# Binder substitutions against an avian galectin

Target, a galectin from birds: LGTFEMFNLDWKVGGTMKIKGHISENADRFAINLGCKSSDLALHFNPRFNESVIVCNSLCSDNWQQEQRDKHFSFHKGSTVKIIIEFLGDKFLVKLPDGHEVEFPNRHGYDKISYLNIHGGFKVTSFKVE

Starting minibinder: MDMRIRFKFPKDLGGRVQVVVEIEDDGEIITIPLELEYSKEDGKVFVVPKKEVNKLKKLNSELDEIILSIVESALDFFEKELRRRRRRRRR

Backbone model:
């Protein structure tokens, strides 16, 4: 699977999202985007292989906000990984396969996520919301 | 060319629930209307037409299973949320 989109998703505070996927052998980066539409994202979770960094941001009316960068980078090209995202209300918590957790604030007060986009060098093989 | 897949979930879980899955591959869009009916006795039943299953398997041998698993997980959660809202409104 290449680009993966969901519309009219009803994922609310307190929920857990589990995403499994295969990272392409030639991946430059991939992103998991959560929001209400493609122009408005509560969380842009963007591991970048070329920079060995995880970049997180929010998007408001097509305007990127302040980047958050995490230099803890344990993703490997060509591997299959499970990423767990918890919607905690005041923040998102992204749990990585090695146990590292990335926090990102819910800057714009989303009470639900209705749009999801996963793109780049990440091919989804399993998706679950709880 | 990278395949793009879009899941369009229904806004309302009335008697007939339809999830539309669009697959874009090499500029061509394949639209698959999955149907889900909910009843007290039978629960949720997904229906994928046999021709569409064959098209999916030509693209990826596991794609039909992946799509159905994703749709079922999302709709189970969505249905539970609607039931909670209805109970709260009646209180």
């Amino acid at each position: 699977l290449g680009t993966f989109e969901m519309f009219n998703l009803d994922w609310k505070v307190g929920g857990t999202m589990k995403i499994k996927g295969h990272i392409s052998e030639n991946a430059d980066r991939f992103a998991i985007n959560l929001g209400c539409k493609s122009s408005d994202l509560a969380l842009h979770f963007n591991p970048r292989f070329n920079e060995s960094v995880i970049v997180c941001n929010s998007l408001c009316s097509d305007n990127w906000q302040q980047e958050q960068r995490d230099k803890h980078f344990s993703f490997h090209k060509g591997s299959t990984v499970k990423i767990i995202i918890e919607f905690l209300g005041d923040k998102f918590l992204v749990k990585l396969p090695d146990g590292h957790e990335v926090e990102f604030p819910n800057r714009h007060g989303y009470d639900k996520i209705s749009y999801l986009n996963i793109h780049g060098g990440f091919k989804v093989t399993s998706f679950k919301v709880e | 060319m990278d395949m793009r897949i879009r899941f369009k979930f229904p806004k309302d879980l009335g008697g007939r629930v339809q999830v539309v899955v669009e697959i874009e591959d090499d500029g061509e869009i394949i639209t698959i209307p999955l149907e889900l009916e909910y009843s007290k006795e039978d629960g949720k039943v997904f229906v994928v037409p046999k021709k569409e299953v064959n098209k999916l398997k030509k693209l990826n041998s596991e794609l039909d299973e992946i799509i159905l698993s994703i749709v079922e997980s999302a709709l189970d959660f969505f249905e539970k949320e609607l039931r909670r809202r209805r109970r709260r409104r009646r209180r």

All structures and binding effects described here are computed, not measured.

## 1. F7I+F77I

Problem: How does the binder fare with F7I in strand 1 and F77I in helix 2?

Solution: The variant is predicted to be roughly neutral, so the starting design remains the running best. Binder I7 keeps the packing on target F4 and M6 and the backbone hydrogen bonds to target E5 and F7. Binder I77 leaves target D10, W11 and E130, keeps V129 and reaches F127. The pose moves, and a new salt bridge from binder R84 to target D10 may offset the losses.

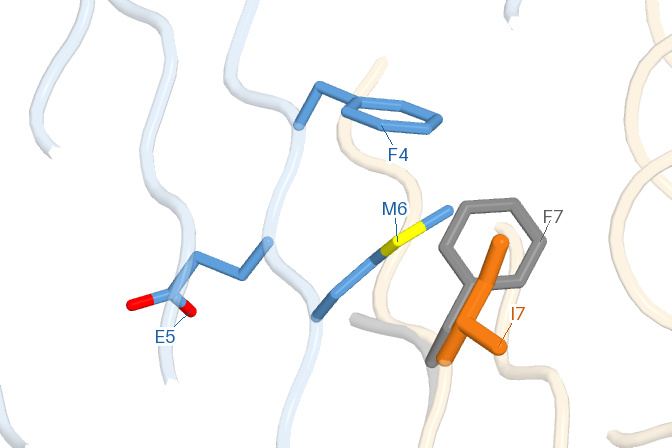
F7I near target F4, E5 and M6, with the old side chain gray, the new one orange and target residues blue. The close-ups each come from a single predicted structure, whose polar contacts are dashed; the discussion ignores those that don't recur across predictions.

## 2. R4E+F77L

Problem: What follows from R4E in the binder's strand 1 together with F77L?

Solution: The calculation strongly disfavors the pair and finds no reliable pose. Binder R4 had rested on target T3, and binder F77 on target D10, W11, V129 and E130. A glutamate might be repelled by nearby target E5, but this variant cannot separate the substitutions.

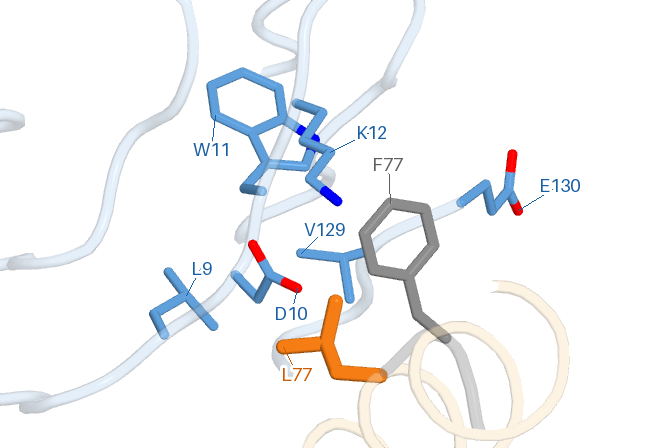
F77L overlaid on the earlier pose, near target D10, W11, V129 and E130.

## 3. I66L

Problem: Does I66L, in the binder's helix 2, make a difference?

Solution: It is predicted to be about neutral and is not kept. The isoleucine only grazed target L1, whereas leucine, branching farther from the backbone, lies against target F4, V124, T125 and S126. Why the broader contact brings no clear gain is unexplained.

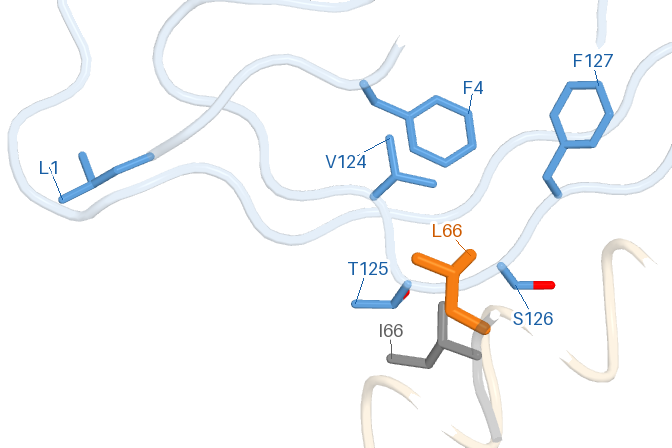
I66L among target L1, F4, V124, T125 and S126.

## 4. I5V

Problem: What happens when I5V shortens a side chain in the binder's strand 1?

Solution: The substitution is predicted to be strongly deleterious, leaving the binder without a dependable placement. Binder I5 had packed against target F4 while its backbone paired with target T3 and E5. In this arrangement, valine may be too short to support that packing.

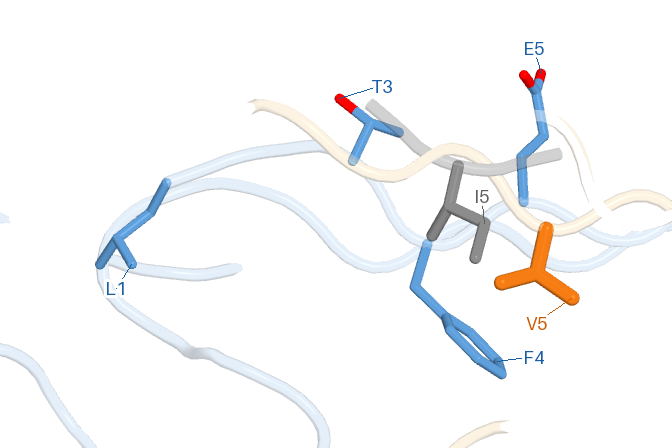
I5V beside target T3, F4 and E5.

## 5. F7N+F78R

Problem: How does the binder respond to F7N along with F78R in helix 2?

Solution: The variant is heavily disfavored by the calculation, and no credible pose emerges. Binder F7 had covered target F4 and M6, and binder F78 had touched target D10. Asparagine is probably a poor partner for the nonpolar F4 and M6, though the arginine may share the blame.

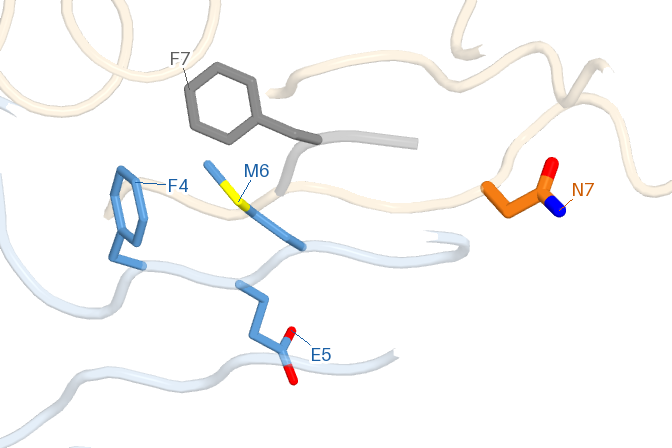
F7N superimposed on the earlier pose, with target F4, E5 and M6.

## 6. D2H+F9Y

Problem: What is the effect of D2H in the binder's strand 1 and F9Y in the loop after it?

Solution: Together they are predicted to be deleterious. Binder H2 leans on target T3, where the aspartate only brushed target G2. Binder Y9, however, holds no lasting contact, whereas the phenylalanine packed on target M6 and N8 and made backbone hydrogen bonds to target F7 and N8. The strand slides, pairing binder M3 with target E5 and breaking the salt bridge from binder R6 to that residue. These losses plausibly outweigh the gains.

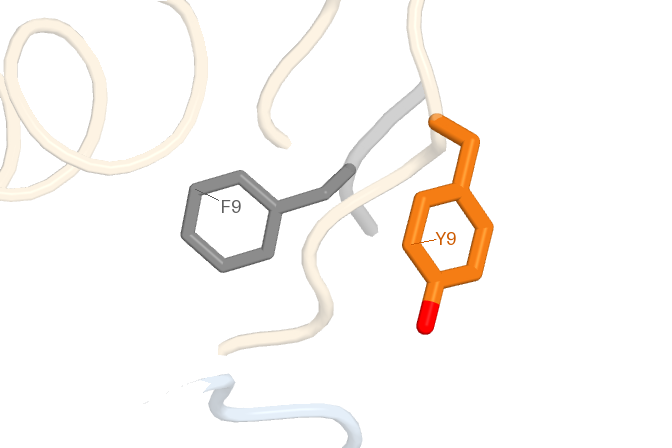
F9Y with the old binder laid onto the new pose and no target residue close enough to draw.

## 7. I5Y+F7V

Problem: How do I5Y and F7V fare together in the binder's strand 1?

Solution: The calculation disfavors them. Both positions keep their backbone pairing, and binder Y5 still lies on target F4, but binder V7 retains only M6 of its packing partners, target F4 and M6. Binder R6 also loses its salt bridge to target E5. New helix contacts with target F4, V124 and S126 apparently fail to compensate.

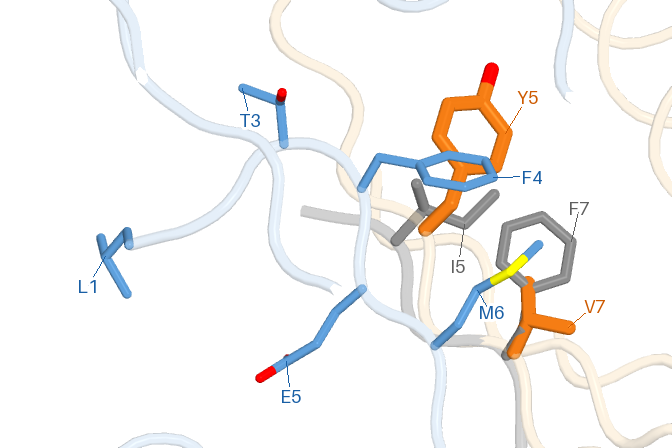
I5Y and F7V along target T3, F4, E5 and M6.

## 8. I5Q+F78Y

Problem: What results from combining I5Q and F78Y in the binder?

Solution: The pair is predicted to be highly deleterious, with no trustworthy pose. Glutamine puts a polar amide where binder I5 met the ring of target F4, and tyrosine adds a hydroxyl where binder F78 met target D10. The former looks the greater chemical mismatch, but neither is isolated.

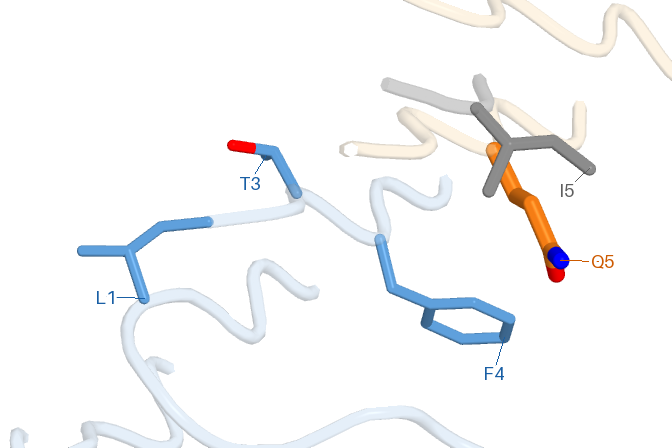
I5Q near target L1, T3 and F4.

## 9. D2E+M3V

Problem: What do D2E and M3V do at the start of the binder's strand 1?

Solution: They are strongly disfavored, and the calculation cannot place the binder with confidence. Binder D2 had hardly met target G2, and binder M3 had formed backbone hydrogen bonds with target G2 and T3. Valine could in principle make those too, so the contacts do not explain the result.

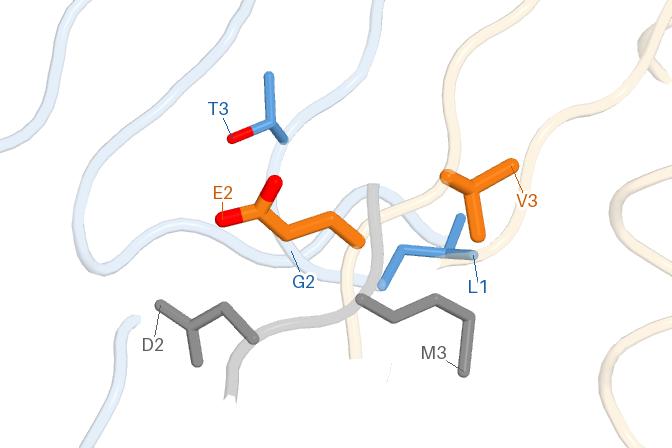
D2E and M3V laid onto the earlier pose, beside target L1, G2 and T3.

## 10. F77L

Problem: How does the binder fare with F77L alone?

Solution: This variant is predicted to be strongly beneficial and becomes the running best. Binder L77 keeps target D10, W11 and V129 and releases E130. The larger change is in strand 1, which slides about two residues along the target's strand. Binder M3 now packs on target F4 and pairs with E5, binder I5 pairs with target E5 and F7, and binder F7 lies on target M6, N8 and L9. Binder R6 gives up its salt bridge to target E5.

Leucine may let the helix settle in a way that suits this register, although sliding alone is not enough, as variant 6 shows. The result also implicates R4E in variant 2.

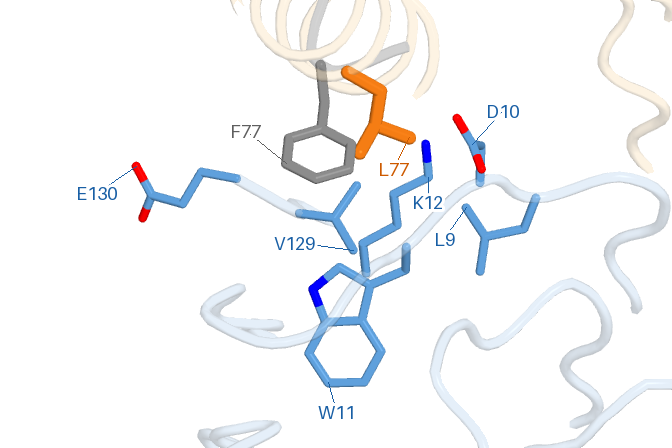
F77L with target D10, W11, K12, V129 and E130.

## 11. F9S+R84A

Problem: With F77L carried forward, what do F9S in the binder's loop and R84A in helix 2 do?

Solution: The calculation disfavors them by a wide margin. Binder F9 had packed on target D10 and binder R84 on target K12, and neither small replacement keeps a stable contact. Binder I70 also loses target F127. The lost packing seems to outweigh any relief of the repulsion between binder R84 and target K12.

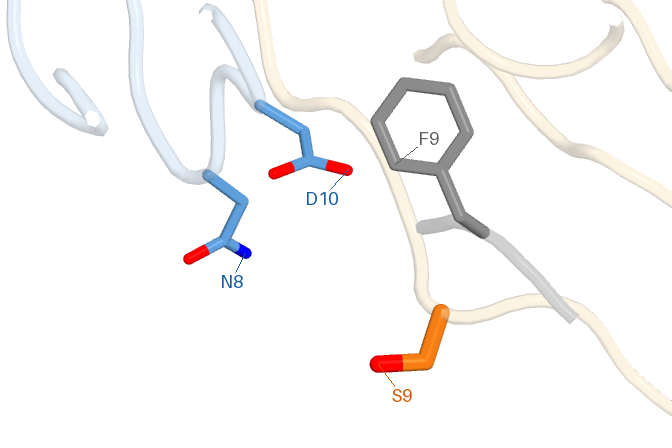
F9S near target N8 and D10.

## 12. F7L

Problem: What does F7L do to the running best?

Solution: A strongly deleterious effect is predicted. Binder L7 keeps its backbone pairing with target F7 but loses the packing on target M6, N8 and L9 and the hydrogen bond to N8. Binder S73 gains a contact with target K128. Although isoleucine was tolerated with F77I in variant 1, the shifted register appears to need the broad aromatic ring.

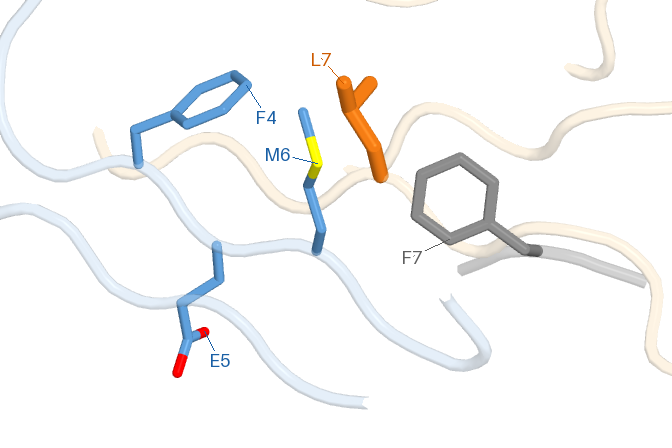
F7L with the old binder laid onto the new pose, showing target F4, E5 and M6.

## 13. I5L+S69N

Problem: How does the running best respond to I5L plus S69N in helix 2?

Solution: The variant is sharply disfavored by the calculation. Binder L5 leaves target F4 and M6 for L1 and pairs with target T3 and E5, marking a slide back toward the starting register. Binder N69 loses the hydrogen bond that serine made to the backbone of target F127. Leucine's lower strand preference or asparagine's extra bulk could be responsible.

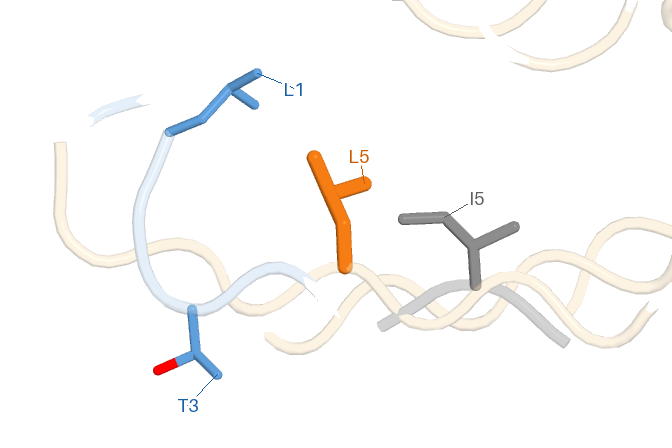
I5L near target L1 and T3, with the old binder superimposed on the new pose.

## 14. L77K

Problem: What happens when L77K introduces a charge into the binder's helix 2?

Solution: It is predicted to be severely deleterious, and no convincing pose is found. Binder L77 had nestled against target D10, W11 and V129. Lysine might pair with D10, but bringing its charge beside the nonpolar W11 and V129, with target K12 nearby, probably costs more.

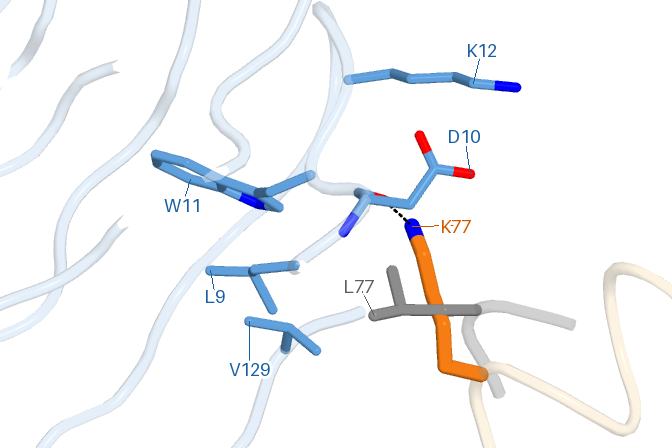
L77K among target D10, W11, K12 and V129.

## 15. R4Y+E81K

Problem: What comes of R4Y together with E81K in the binder's helix 2?

Solution: The calculation disfavors the combination. Binder R4 had rested on target F7, while Y4 packs on target T3 and E5 and hydrogen-bonds to E5 as the strand slips back toward its starting register. Binder K81 removes a repulsion with target D10 but scarcely reaches it, and the salt bridge to target K12 is gone. Either the slip or the lost bridge may account for the decline.

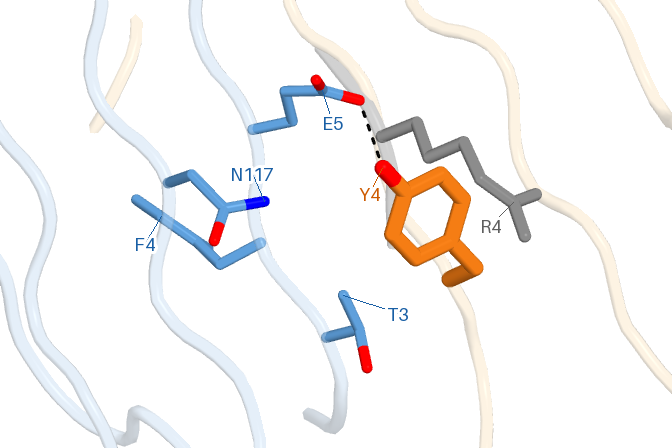
R4Y beside target T3, F4 and E5, with the old binder laid onto the new pose.

## 16. F7S

Problem: How does the running best fare with F7S?

Solution: The substitution is predicted to be strongly deleterious, with no reliable pose. Serine is small and polar and presumably cannot cover target M6, N8 and L9 as binder F7 did. This agrees with variant 12, where even leucine loses that packing.

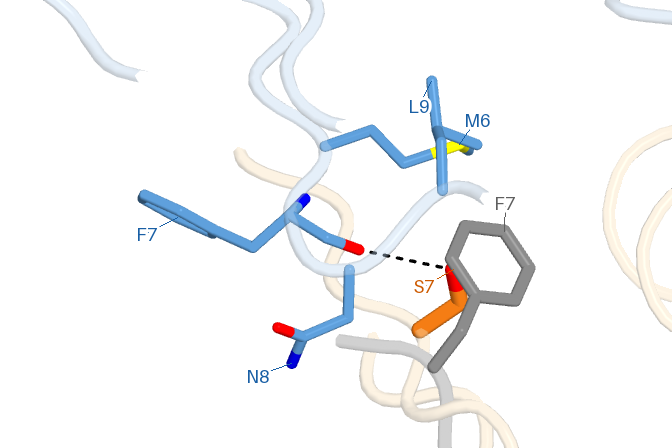
F7S near target M6, F7, N8 and L9.

## 17. I5V+I66L

Problem: What do I5V and I66L do together in the running best?

Solution: The pair is predicted to be beneficial and is kept. Binder V5 preserves the backbone pairing with target E5 and F7 and the packing on M6, but releases F4. Binder L66 stays on target F4, T125 and S126 and trades F127 for V124, while binder S73 gains packing on target F127.

On the starting design, I5V was strongly disfavored and I66L neutral. Valine may be acceptable now because binder M3 and L66 both cover target F4, but neither substitution is tested alone in this background.

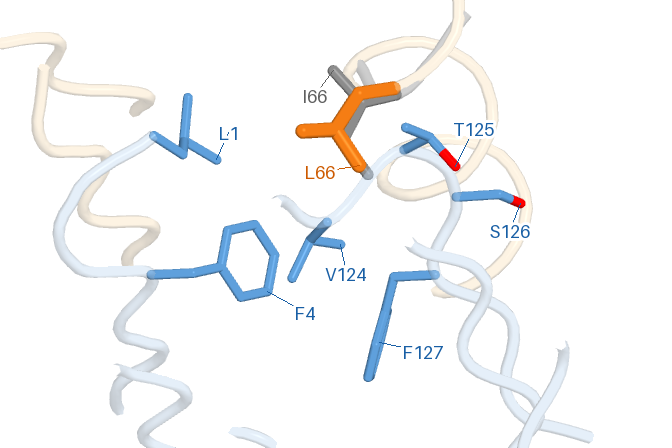
I66L among target F4, V124, T125, S126 and F127.

## What this target wants from a binder

The best design overall carries I5V+I66L+F77L and is strongly favored over the start, with a confidently predicted interface.

Final sequence: MDMRVRFKFPKDLGGRVQVVVEIEDDGEIITIPLELEYSKEDGKVFVVPKKEVNKLKKLNSELDELILSIVESALDLFEKELRRRRRRRRR

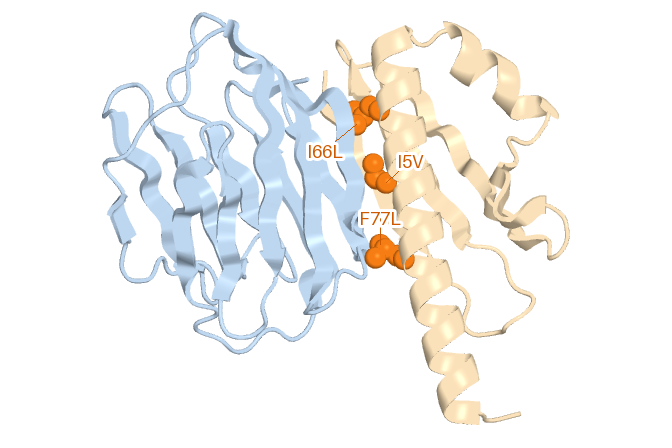
The final complex, with the target pale blue, the binder pale orange and the side chains that differ from the start as orange spheres.

The predictions favor a binder strand that pairs backbone to backbone with the target from G2 to F7, in the register that puts binder M3 on target F4 and a β-branched nonpolar residue at binder position 5 on target M6. Binder position 7 does best as phenylalanine, spread over target M6, N8 and L9. Binder F9 adds packing on target D10, and binder R4 forms a salt bridge with target E5.

Along helix 2, the predictions favor aliphatic side chains: binder L66 and I70 on target F4 and the stretch from V124 to F127, and binder L77 on target D10 and V129. That leucine is the only substitution shown to be beneficial by itself. The small hydroxyl side chains of binder S69 and S73 hydrogen-bond to the target backbone at F127 and V129, and binder E62 and E81 form salt bridges with target K123 and K12, respectively.

The predictions argue against leucine or serine at binder position 7 and lysine at 77. Less certainly, since the evidence comes from paired substitutions, they disfavor reversing the charge at binder position 4 or 81, putting polar residues at 5 or 9, and enlarging S69. As I5V shows, the preferred side chain can depend on the strand's register and on the residues around it.